The target is the DUF6566 domain-containing protein from Desulfobacterales.

Target sequence: MKELGIYQTFDNRQFDVKFDSENNCLIATGPLGVSGTSQEIVIEHVYNEDDAEQAFKQFFKTKRYKGFVITAAPDLLASGEWSTKVVIRKQNGSVIKPFSTANKWDYESEADRHCLNLGKQIVDGQAEFSVDDL

Starting minibinder sequence: MIRIRFDGSDSDEAIIEALRAEMRELLDSKGEDAMLEFLEELRSFGDYDAYAEILEEDAEEYLRERQ

A model of the two together, with the target as the first chain:
């Protein structure tokens, strides 16, 4: 395995990342949360180490939540700001439903956090949007 | 330290079983406070907070068994 160094999540956790060219995956070792329980994550379908940073980033933009898969998909706007856009599907479904709000953020990491929180609120029924048709 | 190994295709059931195994090991080796701290960590951070309620139910059962 090849050591790629330390990668950081949008919520400021640091992972030691290795590329496994035999199995076409990343091995990311880092905290489960802030206070130090460690986890090891396998990120599959990484065929070139040059794609590792984007693959790591995309993995943490996706969340399994109560039978749904929530993906932060903010757009970089002409203003330089990031939109709020989240997509949700059932874990075993192919139908994807997008949701957007008018809020804008200065940084992609900030937008990602808000998008994932919005997705959780929608699934929990705490927002004006619904996933009842999924 | 928890050593959970995921692939990107693991089911929720596989993840839950891995978390259960770690929680039980913490209880057996380090006691009730360690298990409860692990549960608080799961609830507080976004990776596996969806499973915290299920594991809290398991923890209540485990503690009941020890009485």
């Amino acid at each position: 395995m090849k050591e790629l160094g330390i990668y950081q999540t949008f919520d400021n956790r640091q992972f030691d990342v290795k590329f496994d060219s035999e199995n076409n995956c990343l091995i990311a070792t880092g905290p489960l949360g802030v206070s130090g329980t460690s986890q090891e994550i396998v990120i599959e379908h990484v065929y070139n180490e040059d794609d590792a940073e984007q693959a790591f980033k995309q993995f943490f933009k996706t969340k399994r939540y109560k039978g749904f898969v929530i993906t932060a998909a903010p757009d970089l706007l002409a203003s330089g700001e990031w939109s709020t856009k989240v997509v949700i599907r059932k874990q075993n479904g192919s139908v994807i439903k997008p949701f957007s709000t008018a809020n804008k953020w200065d940084y992609e990491s900030e937008a990602d956090r808000h998008c994932l929180n919005l997705g959780k609120q929608i699934v929990d029924g705490q927002a004006e949007f619904s996933v009842d048709d999924l | 330290m928890i050593r959970i190994r995921f692939d990107g295709s693991d089911s929720d059931e596989a993840i839950i079983e891995a978390l259960r195994a770690e929680m039980r090991e913490l209880l057996d080796s380090k006691g009730e406070d360690a298990m409860l701290e692990f549960l608080e960590e799961l609830r507080s951070f976004g990776d596996y907070d969806a499973y915290a309620e299920i594991l809290e139910e398991d923890a209540e059962e485990y503690l009941r068994e020890r009485q």

All structures and binding effects described here are computed, and only experiments could confirm them.

## Variant 1: I2H, D7R and A50Q

Together, I2H, D7R and A50Q are predicted to stabilize the complex. In the binder's N-terminal loop, H2 keeps the backbone hydrogen bond to target S38. On strand 1, R7 lies against target V42, replacing an acid near target E44. In helix 3, Q50 adds hydrogen bonds to target K63 and the R64 backbone. No mutation can be credited alone, and all three enter the template, the best design so far.

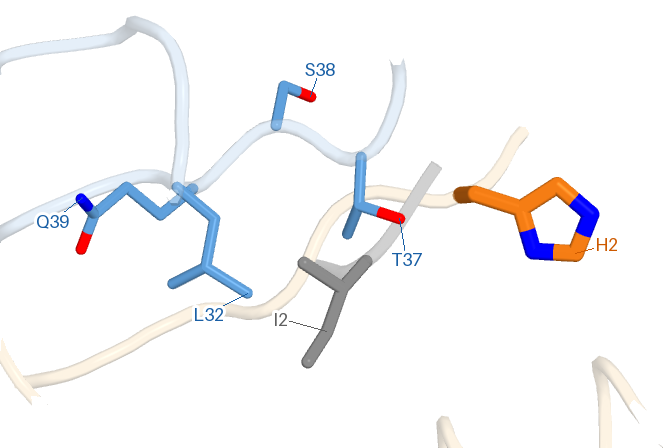
I2H near target L32, T37, S38 and Q39, with the old side chain gray, the new one orange and target residues blue. Here and below, any dashes link polar atoms that lie close in one sampled model; the discussion ignores those that don't recur across predictions.

## Variant 2: I4K, R7D and F38T

With I4K, R7D and F38T, computed binding goes down sharply, and no reliable binding mode emerges. The template's I4 (strand 1) and F38 (helix 2) rest against target T37 and L32, respectively. Polar replacements may disrupt this packing, while D7 restores the earlier acid.

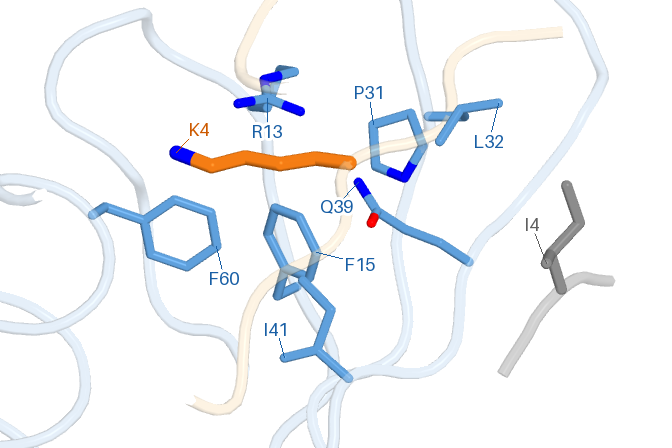
I4K overlaid on the template's pose, near target L32, Q39 and I41.

## Variant 3: R7E and E41K

The R7E, E41K variant underperforms in silico. Binder E7 brings negative charge near target E44. In helix 2, K41 touches target G33 but gives up the glutamate's hydrogen bonds to target S35, a plausible cost.

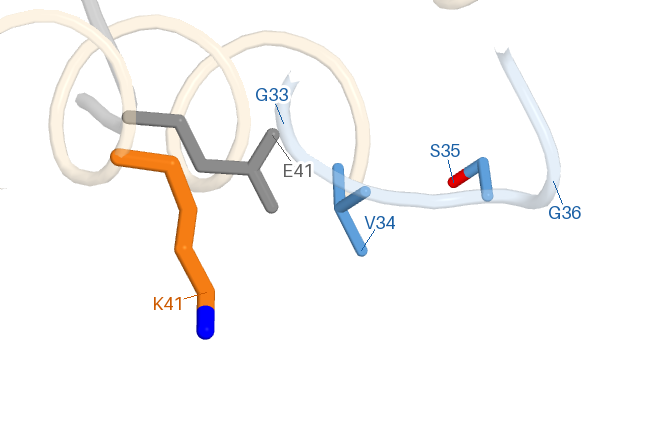
E41K beside target G33, V34 and S35.

## Variant 4: F6S and F45L

F6S with F45L is predicted to destabilize the complex severely, leaving the binder's placement uncertain. In the template, strand residue F6 contacts target Q39 and loop residue F45 contacts target V34. Smaller side chains may leave these surfaces poorly covered.

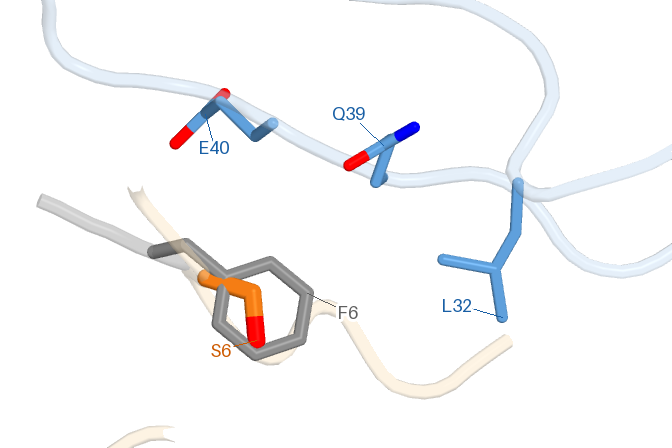
F6S overlaid on the template's pose, near target L32, Q39 and E40.

## Variant 5: R7E and D10N

Combining R7E and D10N sends computed binding far down, with no dependable docking. The template's loop residue D10 meets target R64 through a backbone hydrogen bond, which asparagine could also make. Altered charge or loop shape may matter, but the contacts do not settle it.

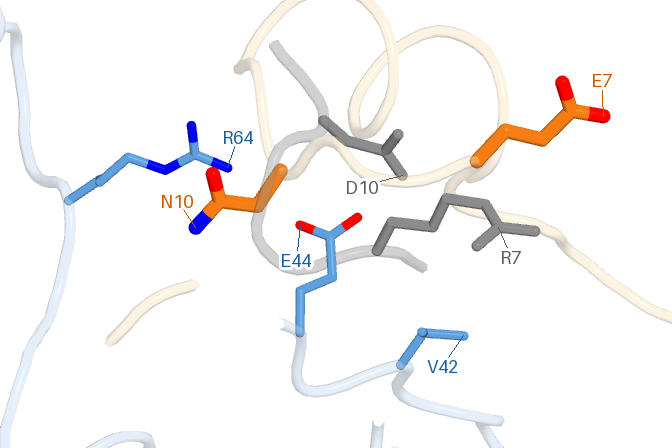
D10N and R7E overlaid on the template's pose, near target V42, E44 and R64.

## Variant 6: G8E

G8E alone outperforms the template in silico by a wide margin. Just after strand 1, binder E8 keeps glycine's backbone bond to target V42, adds contact with I43, E44 and F59, and hydrogen-bonds to the E44 backbone. These gains apparently outweigh the nearby like charge, and the template adopts E8.

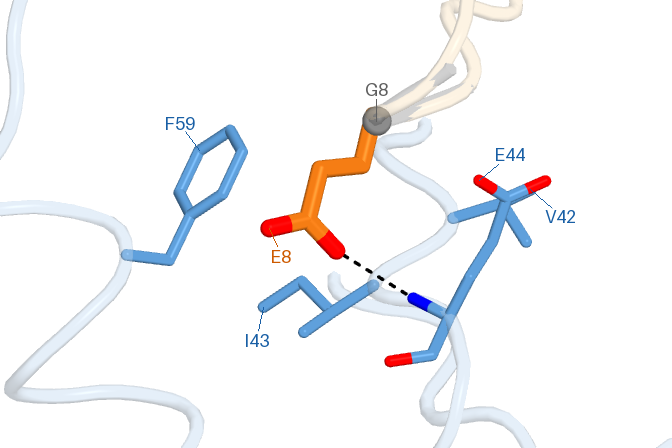
G8E among target V42, I43, E44 and F59.

## Variant 7: E41D and D47T

Computed binding goes down with E41D and D47T. Binder D41 keeps its hold on the target's G33–S35 loop. Binder loop residue T47, however, trades a salt bridge with target R13 for a hydrogen bond and loses the bonds to Q39 and K63. With little in return, D47T seems the likelier cause.

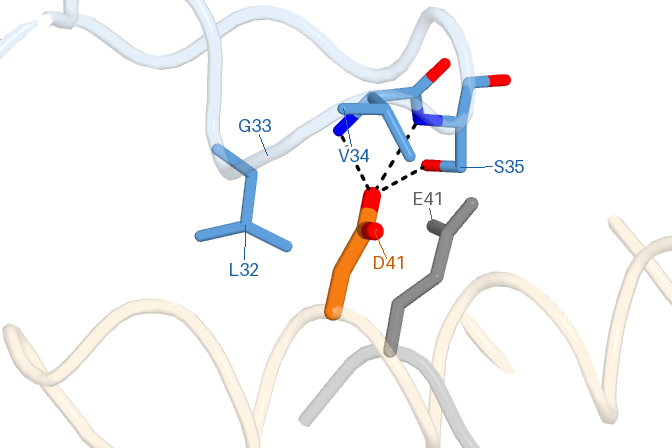
E41D beside target L32, G33, V34 and S35.

## Variant 8: E8H and E41Y

E8H and E41Y together underperform badly in silico. Binder H8 still reaches target V42 and F59 but loses I43 and E44. Binder Y41 shifts toward target P31 and L32, abandoning the S35 hydrogen bonds. Either ring may fit less well than the flexible glutamate.

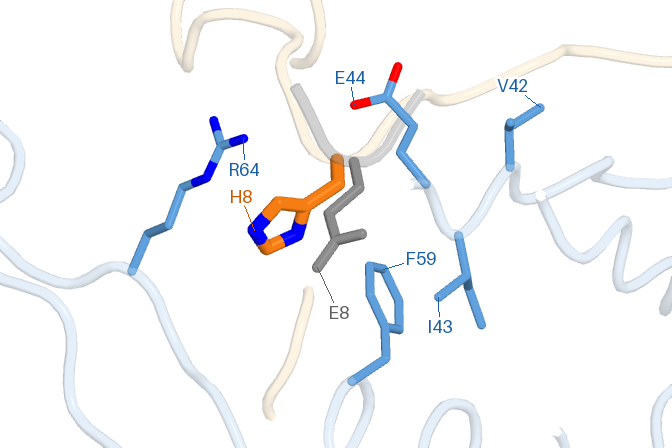
E8H near target V42, I43, E44 and F59.

## Variant 9: R3S, F6W and R7K

The strand 1 mutations R3S, F6W and R7K are predicted to destabilize the complex greatly. S3 and K7 lose the arginines' salt bridges to target E40 and E44, while W6 hydrogen-bonds to target Q39 and reaches I41. Lost charge pairing or the larger ring could contribute.

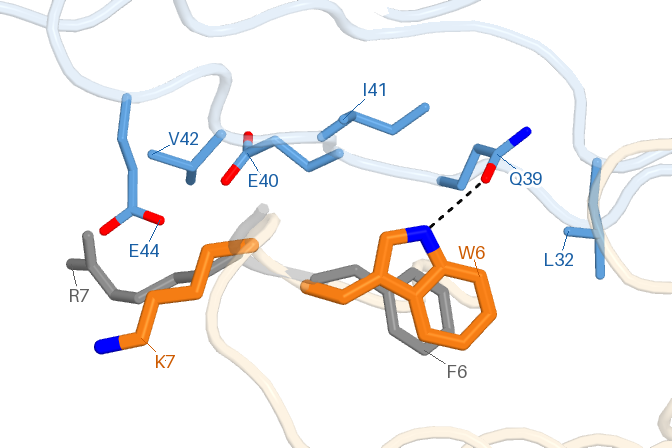
F6W and R7K near target Q39, E40, I41, V42 and E44.

## Variant 10: H2I and E8V

Under H2I and E8V, computed binding goes down steeply. Binder I2 only grazes target T37 and S38, losing the backbone bonds to S38. Binder V8 retains contact with target I43 and F59 but not E44, suggesting that a hydrophobic side chain does only part of glutamate's job.

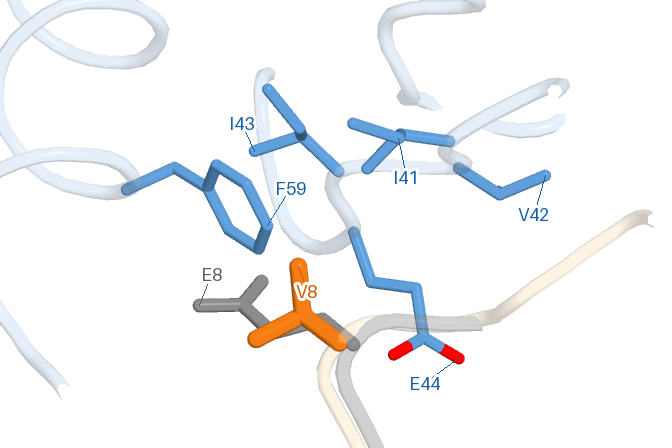
E8V near target V42, I43, E44 and F59.

## Variant 11: I4P and I15D

The I4P, I15D variant falls far below the template in silico and cannot be placed reliably. Proline lacks a backbone amide hydrogen, so it probably disrupts binder I4's strand pairing with target S38 and E40. I15, in helix 1, hardly meets the target, but a charge there might disturb the binder's fold.

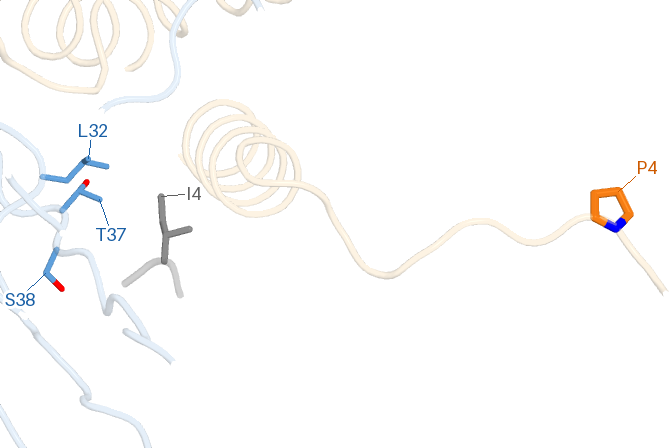
I4P overlaid on the template's pose, near target L32, T37 and S38.

## Variant 12: G46Y and D47R

The binder loop mutations G46Y and D47R are predicted to stabilize the complex. Where glycine had no steady contact, Y46 lies against target F10 and D11 and makes backbone hydrogen bonds with D11 and K63. R47 exchanges aspartate's polar bonds for contact with target I41 and F59. The added packing plausibly compensates, and both join the template.

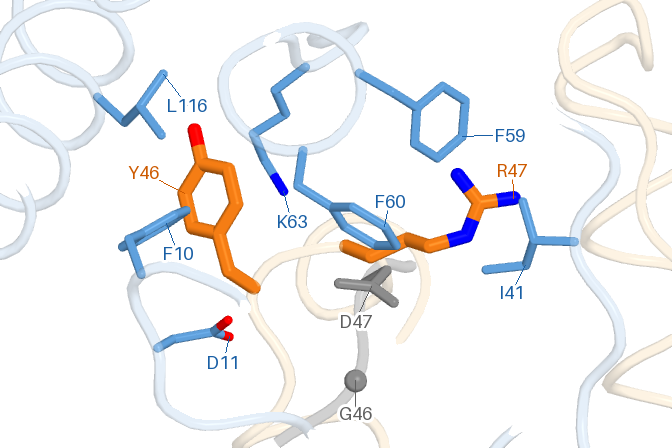
G46Y and D47R among target F10, D11, I41, F59 and K63.

## Variant 13: Y46W

Y46W alone underperforms in silico. The larger ring extends to target F60, T62 and L116, yet binder F6 loses target I41 and binder E37 loses target G33 and V34. Tryptophan may shift the binder, so broader local contact need not mean a better fit.

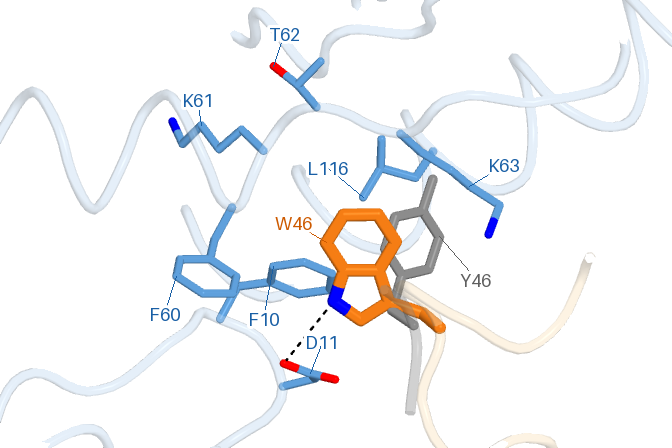
Y46W near target F10, D11, F60, T62 and L116.

## Variant 14: R7E and L42I

R7E with L42I leaves computed binding essentially unchanged, and the template stands. In helix 2, I42 touches target L32 as leucine did. Binder E7 replaces the salt bridge to target E44 with a like-charge pairing, so that bridge appears dispensable in this context.

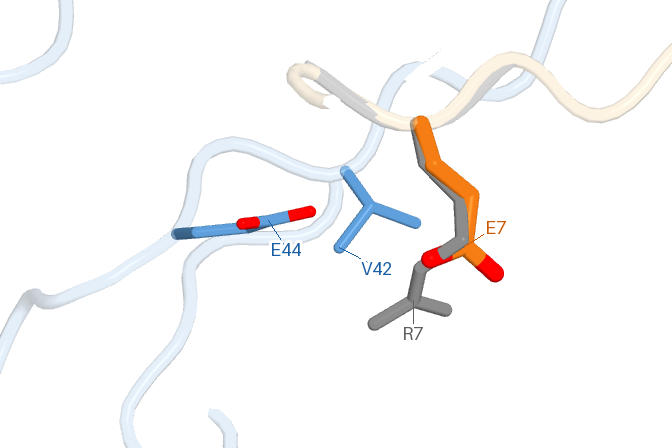
R7E beside target V42 and E44.

## Variant 15: F6W

With F6W alone, computed binding goes down. Binder W6 keeps the strand pairing and adds target F59, but binder R5 loses target V42 and binder E37 again leaves the G33–V34 loop. The extra bulk may unsettle other contacts.

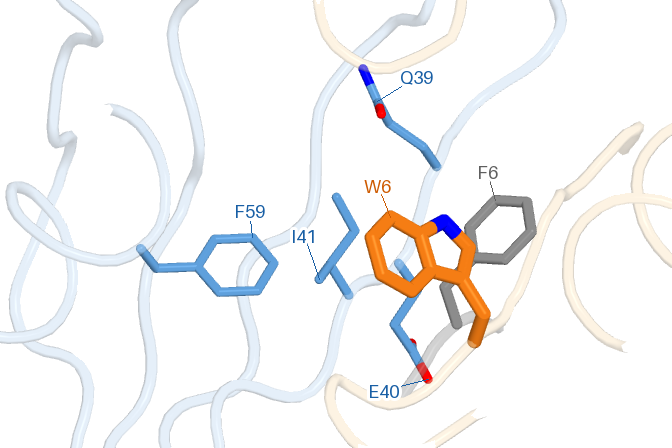
F6W near target Q39, E40, I41 and F59.

## Variant 16: D10F and E22V

D10F plus E22V is predicted to destabilize the complex strongly, and no convincing arrangement is found. Valine cannot reproduce the side-chain hydrogen bonding available to helix 1 residue E22 at target T37. Phenylalanine may also distort the binder loop that meets target R64.

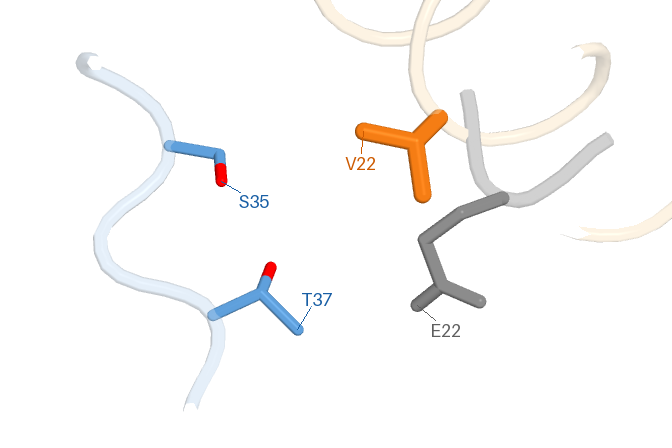
E22V overlaid on the template's pose, near target S35 and T37.

## Variant 17: A18K and E41D

The A18K, E41D variant outperforms the template in silico. Binder D41 gives up glutamate's salt bridge with target R13 but hydrogen-bonds to S35 and the V34 and S35 backbone, suggesting that the shorter acid now suits this loop. In helix 1, K18, like alanine, has no lasting target contact, though it may act indirectly. Both are carried forward.

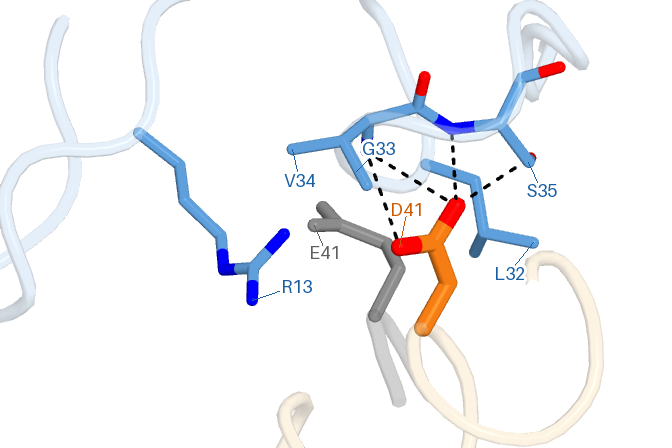
E41D near target R13, L32, G33, V34 and S35.

## Variant 18: R3E and R5P

R3E and R5P perform about as well as the template in silico and are not retained. Both strand 1 positions lose their salt bridges to target E40, and binder F6 gains contact with target I41. The contacts do not fully explain this tolerance, but these bridges seem inessential.

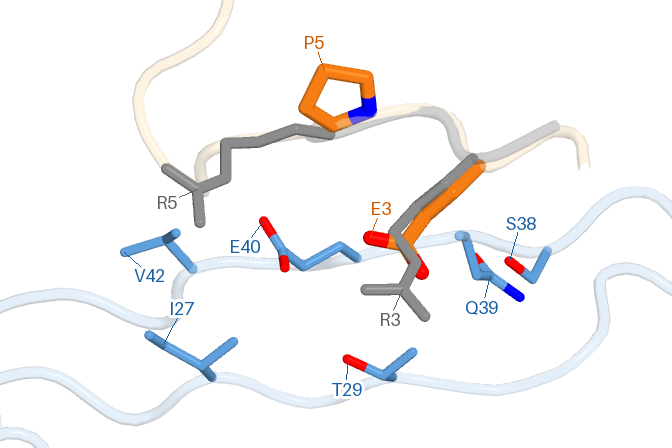
R3E and R5P near target S38, E40 and V42.

## What the target favors

Variant 17 is the best design overall, with computed binding far above that of the start. It carries I2H, D7R, G8E, A18K, E41D, G46Y, D47R and A50Q.

Final sequence: MHRIRFRESDSDEAIIEKLRAEMRELLDSKGEDAMLEFLEDLRSFYRYDQYAEILEEDAEEYLRERQ

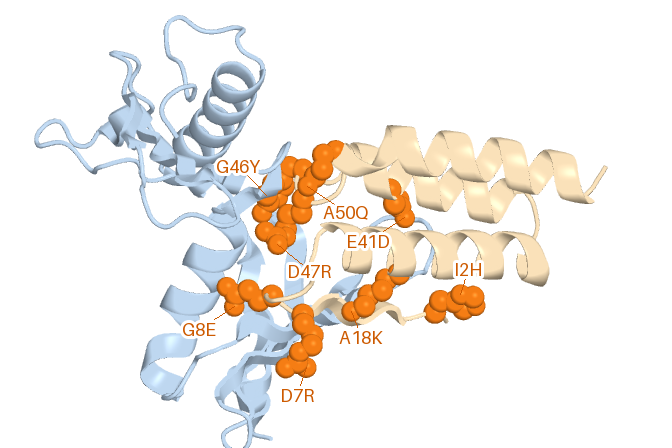
The final complex, with the target pale blue, the binder pale orange and side chains changed from the start as orange spheres.

The predictions favor a binder strand that pairs its backbone with target S38, E40 and V42, with hydrophobic I4 and F6 and a glutamate at position 8 reaching target E44 and F59. Strand salt bridges appear less important. At the target's L32–S35 loop, they favor hydrophobic binder residues at 38 and 42 and a short hydrogen-bonding acid at 41. Binder Y46 and R47 cover the target surface around F10, F59 and F60, while D49 and Q50 offer polar partners to target K63.

Tryptophan at binder position 6 or 46 is disfavored even alone. Combined mutations also caution against lysine or proline at 4, serine at 6, histidine or valine at 8, lysine or tyrosine at 41, and replacing D10, E22 or F38, although their individual effects remain unresolved.